Designing an antibody against an RNHCP domain-containing protein

A surface that mixes greasy and charged side chains poses a chemical problem: a binder must cover the former without leaving the latter short of water or polar partners. This site on an RNHCP domain-containing protein sets leucines and methionine among lysines and acidic residues.

Target sequence: MSFKVINEEFTCEWCGEINPPSKGTCRNHCRKCLCSKHVDEKFPGDRESSCFGKLEAVGAQTHPKHEIVIIHKCQKCGKQIQNKKSEDDNLDEILRIMKSVAERL

Starting antibody Fv: VH: EVQLVQSGAEVKKPGESLKISCKASGYSFTDSLMGWVRQMPGKGLEWMGIILPVVSHARYSPSFQGQVTISADKSISTAYLQWSSLKASDTAMYYCARLTSNYLIIEYWGQGTLVTVSS VL: DIQMTQSPSSLSASVGDRVTITCQASQDIRKRFNWYQQKPGKAPKLLIYDASRLQTGVPSRFSGSGSGTDFTLTISSLQPEDIATYYCQQDLYYDQYTFGQGTKVEIK

In silico complex, binder last:
């Protein structure tokens, strides 16, 4: 399932959460477990990757300008990607992964 | 330099409401978390809970769930601890504490606010 | 609920003595473990984080060790300004942080 370009409801293939269409922008991760699929190779949204590995949320941190960034790591190829928190993301899961010892970029 | 400046000591009666404050400076308030710790007279430290100010998301230790309200006003870089109805057992020193956004380590402490609740 | 048990409750030592304080967690907490110093009438201060890492500005006579369930704070040469109560603390889960009961350190 692609998390990019199309703002439609989807069911997370890992935790089963139903993710309704997001207001404004397309979702790039599940709002409950924060997982995603590695489909981009070079640029966000390019859909050029043939990896399709699971992107797990392995960390989170605050950034200037009032945002939270989730650090994803592909469990197949090891690529790390930063994604902006969605408005309805599971805040308890974000707090839990802030305890992560995973490497940061 | 990071500073957490808490509101002054309070003397209250049982049943009264109270809101104490913790004003942060020396860092961007929304770039970290704020916690609260209770120390009853002559006793040790008790974790109360945290707030993530950037999204106003508070979570509580089980012992304090429903007993207090943790909040923040990010426009003035201030966190709050609030009781709707104080009890004599709420008599304690209350500390705010800044937590790191990575690993949530309690890094800096405010000077404390003494709350005394007696008839 | 993760309980933290400190030992001893209090101790008295001379300036220059080596002081050791222990803390035991009721379950494996890996290195999610910190030490705090609270001088009389003052707020607590972070001393050591992640079991063994010194916070900035903490004198090198302080050291921490341990992993899993057993942790130790050592003051290699006690100084008069080290009169304080020392607290251990686990931070494994963000909503369940717990502190030990404290160890009061005094000078003879």
């Amino acid at each position: 399932m692609s998390f990019k370009v199309i703002n439609e409801e989807f069911t997370c293939e890992w935790c089963g959460e139903i993710n309704p269409p997001s207001k404004g922008t397309c979702r790039n991760h599940c709002r409950k477990c924060l997982c995603s699929k590695h489909v981009d190779e070079k640029f966000p949204g390019d859909r050029e990757s043939s990896c399709f590995g699971k992107l797990e949320a392995v960390g989170a941190q605050t950034h200037p300008k009032h945002e939270i960034v989730i650090i994803h790591k592909c469990q197949k190829c090891g690529k790390q990607i930063q994604n902006k928190k969605s408005e309805d993301d599971n805040l308890d899961e974000i707090l839990r992964i802030m305890k992560s010892v995973a490497e940061r970029l | 330099e990071v500073q957490l400046v808490q509101s002054g000591a309070e003397v209250k009666k049982p049943g009264e409401s109270l809101k104490i404050s913790c004003k942060a400076s020396g860092y961007s308030f929304t770039d970290s978390l704020m916690g609260w710790v209770r120390q009853m007279p002559g006793k040790g430290l008790e974790w109360m809970g945290i707030i993530l100010p950037v999204v106003s998301h508070a979570r509580y230790s089980p012992s304090f769930q429903g007993q207090v309200t943790i909040s923040a006003d990010k426009s003035i870089s201030t966190a709050y601890l609030q009781w709707s109805s104080l009890k004599a057992s709420d008599t304690a020193m209350y500390y705010c504490a800044r937590l790191t956004s990575n690993y949530l380590i309690i890094e800096y402490w405010g000077q404390g606010t003494l709350v005394t609740v007696s008839s | 609920d993760i309980q933290m048990t400190q030992s001893p409750s209090s101790l008295s030592a001379s300036v220059g003595d080596r002081v050791t304080i222990t803390c035991q967690a009721s379950q494996d907490i890996r290195k999610r473990f910190n030490w705090y110093q609270q001088k009389p009438g003052k707020a607590p201060k972070l001393l050591i984080y992640d079991a063994s890492r010194l916070q900035t500005g903490v004198p090198s006579r302080f050291s921490g060790s341990g992993s899993g369930t057993d942790f130790t704070l050592t003051i290699s040469s006690l100084q008069p300004e080290d009169i304080a109560t020392y607290y251990c603390q686990q931070d494994l889960y963000y909503d369940q942080y717990t502190f030990g009961q404290g160890t009061k350190v005094e000078i003879k």

All structures and binding effects here are computed rather than measured, and may be mistaken. Antibody residues carry H: (heavy) or L: (light), target residues have no prefix, and numbering runs sequentially along each chain. Each candidate is made from the incumbent, the best design so far.

1. L:Tyr97 hydrogen-bonds to the target's Lys99. Does L:Y97L weaken binding? No, predicted binding looks unaffected, and the starting design remains the incumbent. Leucine's side chain cannot form that bond, but the candidate's placement is too uncertain to explain the result.

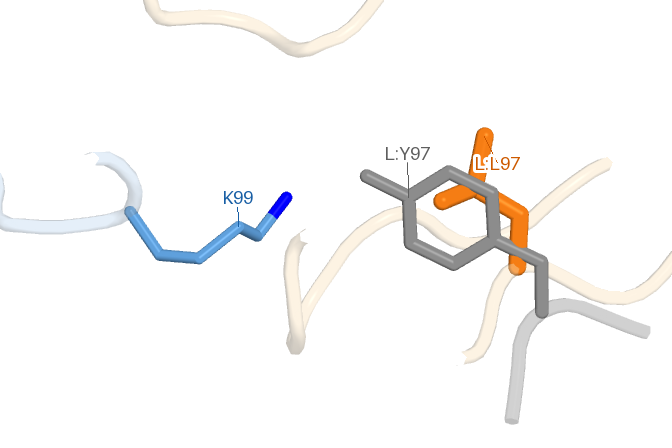
L:Y97L is overlaid on the incumbent's pose near Lys99, with the old side chain gray, the new one orange and the target blue. Throughout, dashed lines are the polar contacts of just the one model drawn; the text follows the consensus of the predictions, so the two can differ.

2. H:Ser28, in CDR-H1, makes no consistent target contact. How does H:S28R stack up against the incumbent? Ahead of it on predicted binding, so the edit is kept. Arginine rests against Pro64 and hydrogen-bonds to its backbone, probably because it is long enough to reach this target loop. Contacts with Ile68, Leu95 and Glu103 also appear elsewhere.

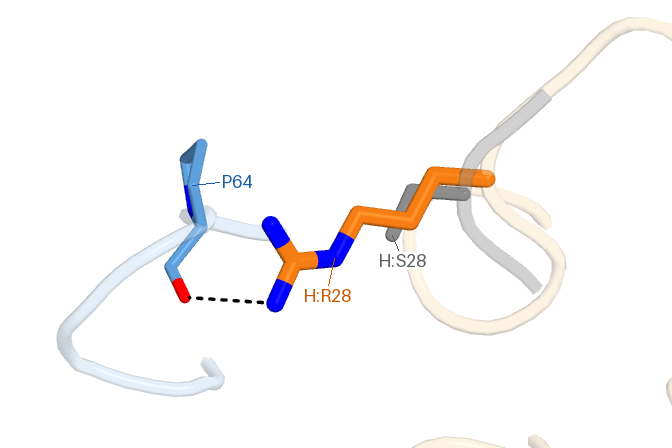
H:S28R is shown with the target's Pro64.

3. L:Arg53, in CDR-L2, has no lasting hold on the target. Is the L:R53N candidate a weaker or stronger partner? Neither, by prediction, and the incumbent stays. Asparagine is equally disengaged, which may explain the tie despite some reshuffling of polar contacts elsewhere.

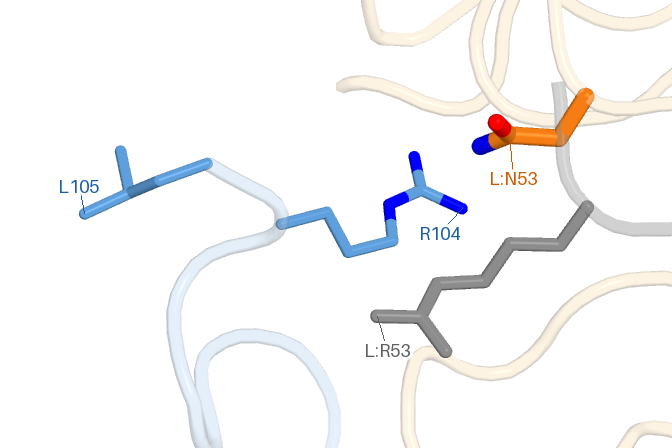
L:R53N is shown with the target's Arg104 and Leu105.

4. H:Arg28 engages Pro64, and L:Tyr97 hydrogen-bonds to Lys99. Are H:R28M and L:Y97Q together tolerated without loss of affinity? No, predicted affinity falls, and both are dropped. Losing arginine's backbone bond is a possible cause, but the complex cannot be modelled reliably and neither edit is isolated.

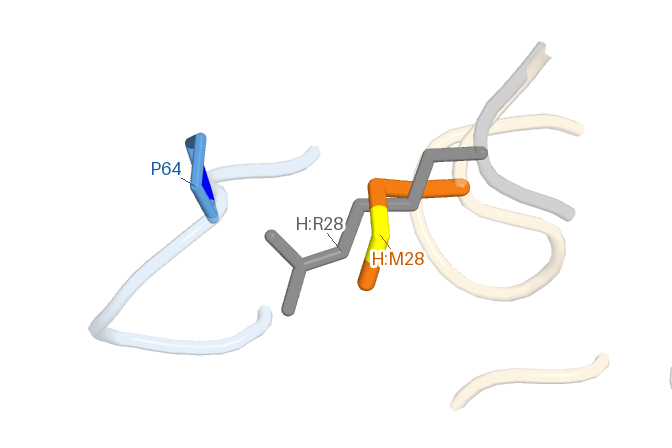
H:R28M is overlaid on the incumbent's pose near Pro64.

5. L:Tyr94, in CDR-L3, lies against Leu95 and Arg96 on a target helix. If we introduce L:Y94F, should we expect the binder to improve? Yes, improvement is expected, and this becomes the incumbent. Phenylalanine keeps both contacts, while H:Leu33 reaches Leu95 and H:Tyr103 loses a bond to Glu103. Better nonpolar cover of Leu95 may account for the gain.

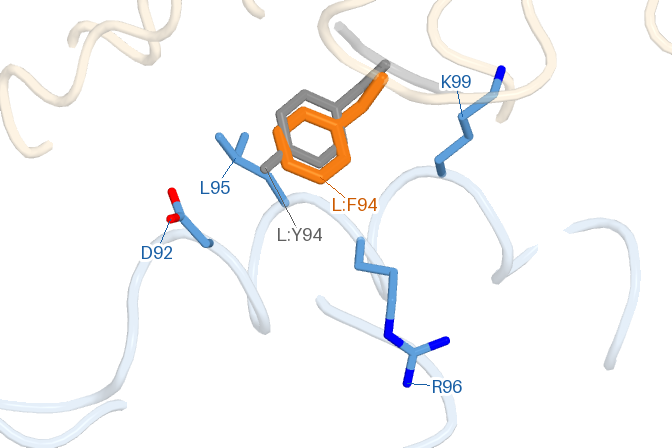
L:Y94F is shown with Asp92, Leu95, Arg96 and Lys99.

6. H:Asp31, in CDR-H1, hydrogen-bonds through its backbone to Thr62. Does H:D31F weaken binding? No, computed binding looks unchanged, and the edit is not kept. The bond survives, presumably because it needs no particular side chain. The ring also meets His63 and Pro64, without evident benefit.

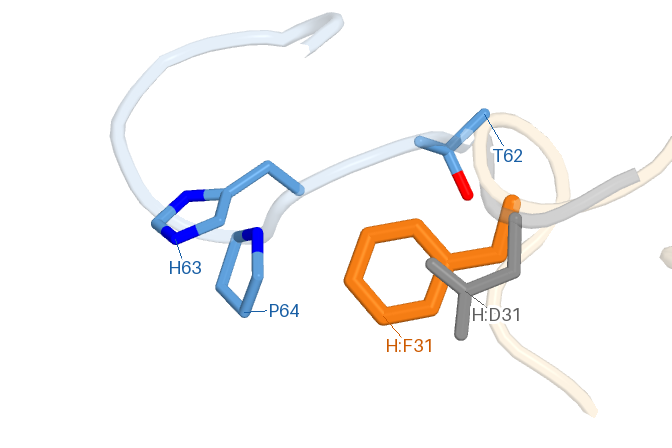
H:D31F is shown with Thr62, His63 and Pro64.

7. H:Tyr103, in CDR-H3, touches Ala102 and bonds through its backbone to Lys99. How does H:Y103V compare with the incumbent? Roughly level in predicted binding, so tyrosine stays. Valine only grazes those residues, suggesting that the old contacts contribute little.

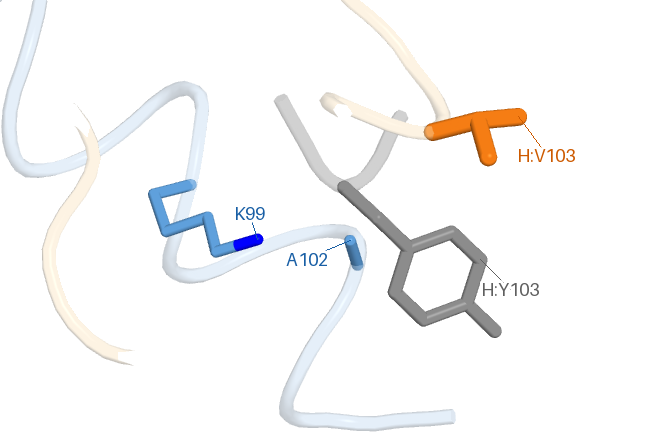
H:Y103V is shown with Lys99 and Ala102.

8. H:Y103F removes just the hydroxyl from that same tyrosine beside Lys99 and Ala102. Is this candidate a weaker or stronger partner? Apparently neither in the prediction, and the incumbent stands. Phenylalanine also makes only glancing contact, so neither ring nor hydroxyl seems essential here.

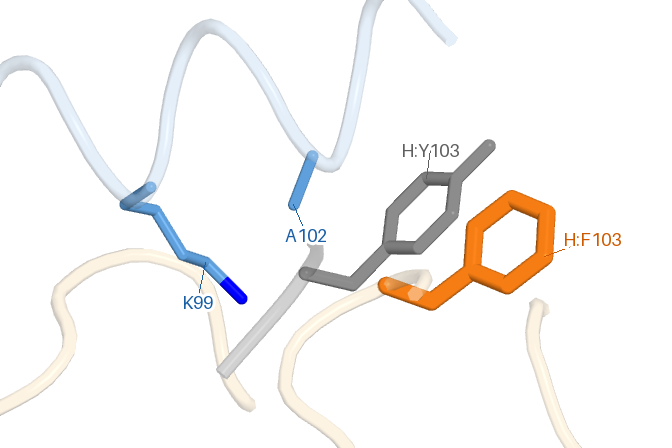
H:Y103F is shown with Lys99 and Ala102.

9. H:Val55, in CDR-H2, sits against Ile68 and Leu91, while L:Phe94 covers Leu95 and Arg96. Are H:V55Y and L:F94L tolerated together? No, modelled affinity is lost, and both are discarded. H:Tyr55 keeps valine's contacts, reaches Lys85 and hydrogen-bonds to Glu67, but L:Leu94 merely brushes Leu95 and Lys99, and H:Leu52 leaves Met98. Looser packing on the helix may outweigh the additions, though either edit could be responsible.

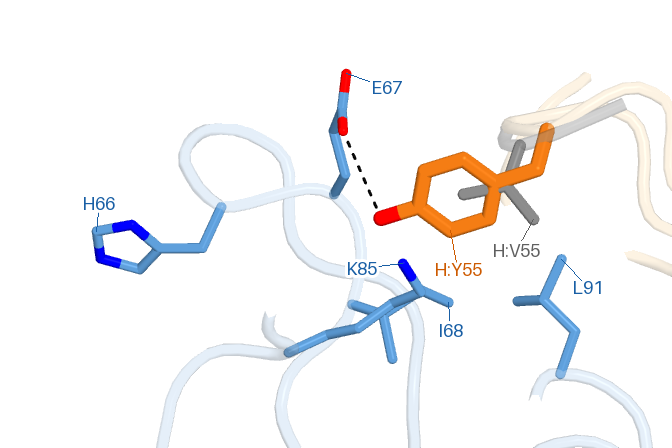
H:V55Y is shown with Glu67, Ile68, Lys85 and Leu91.

10. H:Arg59, in CDR-H2, forms a salt bridge with Asp92, and L:Tyr97 bonds to Lys99. If we introduce H:R59N and L:Y97E, should we expect improvement? No, expect no meaningful change, and neither is kept. Asparagine hydrogen-bonds to Asp92, while glutamate finds no stable partner. The antibody shifts, gaining packing on Leu95 and Lys99 but losing L:Asp91's backbone bond to Lys99, so gains and losses may cancel.

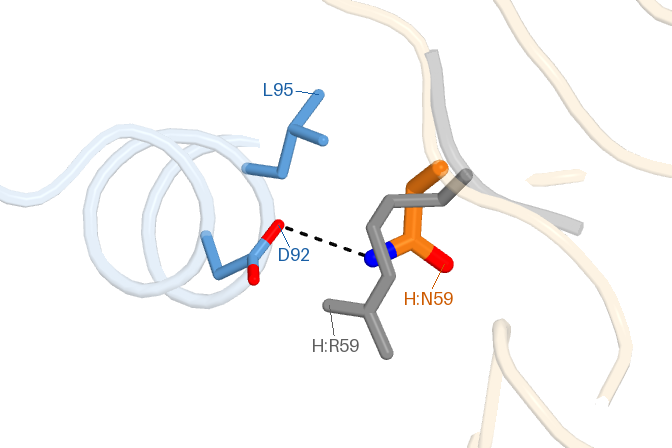
H:R59N is shown with Asp92 and Leu95.

11. H:Asp31 bonds to Thr62, while H:His57, in CDR-H2, touches Leu91 and Leu95 and hydrogen-bonds to Asp92. Do H:D31S and H:H57Y weaken binding? No, they are predicted to strengthen it, and both carry forward. Serine keeps the backbone bond, and tyrosine keeps histidine's contacts while also pressing against Asp92, although contacts with Leu91 and Glu67 lapse elsewhere. The larger ring might help, but this comparison credits only the pair.

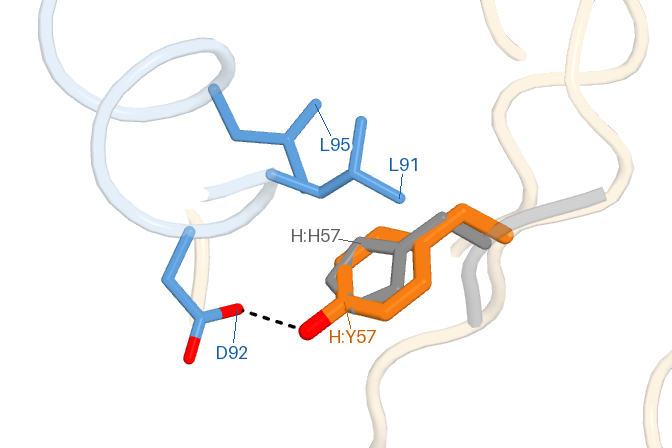
H:H57Y is shown with Leu91, Asp92 and Leu95.

12. H:Val55 now rests on Ile68. How does H:V55K stack up against the incumbent? Far behind it on predicted binding, so valine stays. Lysine forms a salt bridge with Glu87 but gives up Ile68 and approaches the positive Lys85, while H:Leu52 loses Met98. Repulsion and lost nonpolar packing probably cost more than the bridge returns.

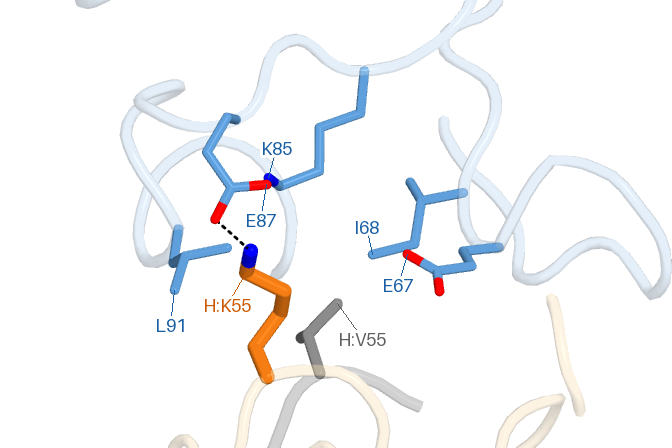
H:V55K is shown with Ile68, Lys85 and Glu87.

13. H:Leu104, in CDR-H3, contacts Met98 and Lys99, and L:Phe94 contacts Leu95 and Arg96. Is the candidate with H:L104M and L:F94Y a weaker or stronger partner? Stronger, the prediction suggests, and it becomes the incumbent. Both positions keep their contacts, with methionine adding Leu95 and tyrosine adding Lys99 and a hydrogen bond to Asp92. Flexible methionine may fit the helix better. Since phenylalanine beats tyrosine in candidate 5, the hydroxyl's value may depend on its surroundings, and neither edit earns sole credit.

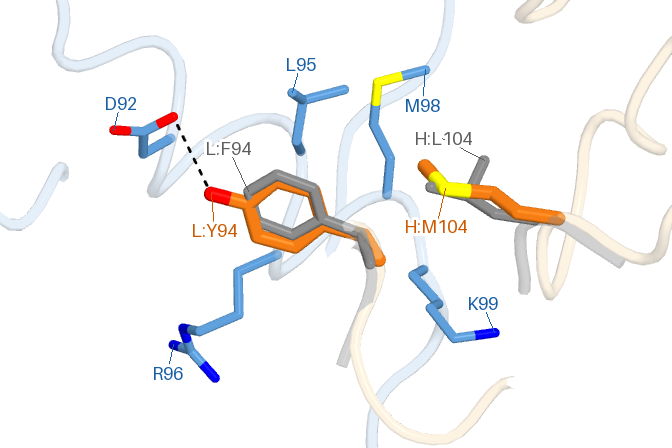
L:F94Y and H:L104M are shown with Asp92, Leu95, Arg96, Met98 and Lys99.

14. H:Tyr57 lies across Leu91, Asp92 and Leu95 and hydrogen-bonds to Asp92. Is H:Y57H tolerated without loss of affinity? Yes, with predicted affinity about unchanged, so the incumbent stays. Histidine retains the leucine contacts and the bond, though L:Tyr94 loses its own bond to Asp92. Either ring seems adequate, which cautions against crediting tyrosine alone for candidate 11.

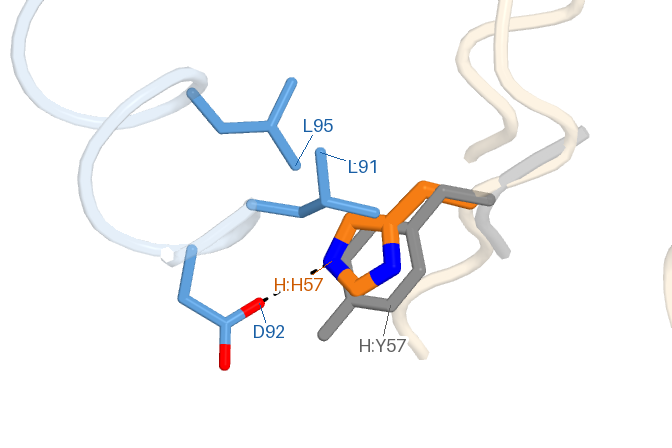
H:Y57H is shown with Leu91, Asp92 and Leu95.

15. H:Arg28 touches Pro64, while L:Tyr94 bonds to Asp92 and covers Leu95, Arg96 and Lys99. If we introduce H:R28Y and L:Y94K, should we expect improvement? No, expect a steep decline, and both are rejected. H:Tyr28 has no consistent contact and L:Lys94 only skims Lys99. CDR-H3 also loses contacts with Leu95, Met98 and Lys99. Swapping a ring for a positive charge near Arg96 and Lys99 plausibly unsettles the interface, though losing Pro64 may contribute.

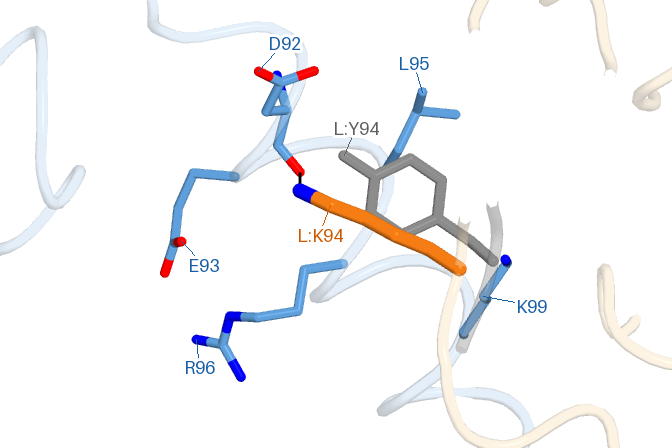
L:Y94K is shown with Asp92, Leu95, Arg96 and Lys99.

16. L:Arg30, in CDR-L1, scarcely reaches Glu103, and L:Tyr94 still engages Asp92, Leu95, Arg96 and Lys99. Do L:R30W and L:Y94E weaken binding? Yes, they are predicted to, and neither is kept. Tryptophan stays peripheral, glutamate only brushes the helix, H:Leu33 leaves Leu95, and L:Asp91 loses its salt bridge with Lys99. The missing tyrosine ring is a likely cause, although the edits are not separated.

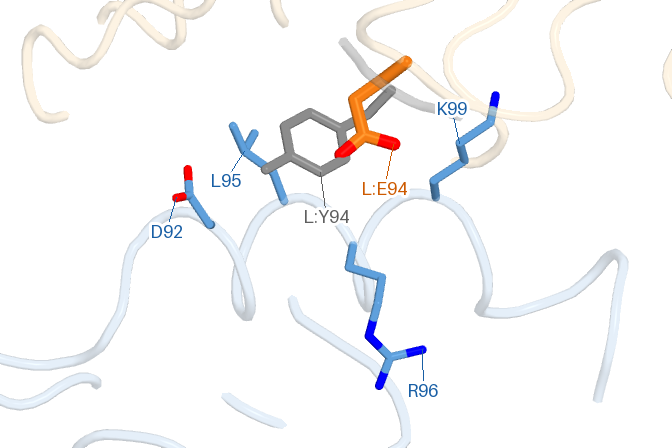
L:Y94E is shown with Asp92, Leu95, Arg96 and Lys99.

Candidate 13 is the best overall and is predicted to bind far better than the start, with moderate confidence in its modelled interface. It carries H:S28R, H:D31S, H:H57Y and H:L104M, and its light chain is back to the original.

Final sequence: VH: EVQLVQSGAEVKKPGESLKISCKASGYRFTSSLMGWVRQMPGKGLEWMGIILPVVSYARYSPSFQGQVTISADKSISTAYLQWSSLKASDTAMYYCARLTSNYMIIEYWGQGTLVTVSS VL: DIQMTQSPSSLSASVGDRVTITCQASQDIRKRFNWYQQKPGKAPKLLIYDASRLQTGVPSRFSGSGSGTDFTLTISSLQPEDIATYYCQQDLYYDQYTFGQGTKVEIK

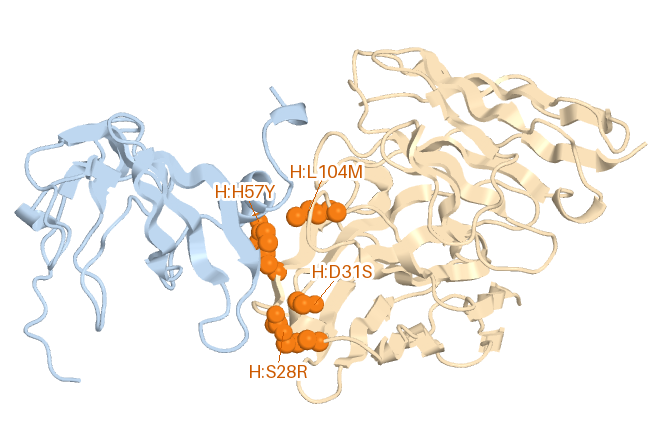
The final complex has the target in pale blue, the antibody in pale orange and side chains that differ from the start as orange spheres.

The predictions favor a binder that covers the helix around Leu95 and Met98 while offering polar partners to Asp92 and Lys99. That means an aromatic ring at L:94, tyrosine or histidine at H:57, and nonpolar side chains such as H:Leu33, H:Leu52 and H:Met104. H:Arg59 and L:Asp91 supply the opposite charges, although the H:59 bridge appears replaceable. Away from the helix, the predictions favor arginine at H:28 reaching Pro64 and a small nonpolar residue at H:55 against Ile68. H:31 and H:103, which bond through their backbones in the final design, accept varied side chains.

The predictions argue against a positive charge at H:55 beside Lys85. They also disfavor leucine, lysine or glutamate at L:94, although each is seen only alongside another edit.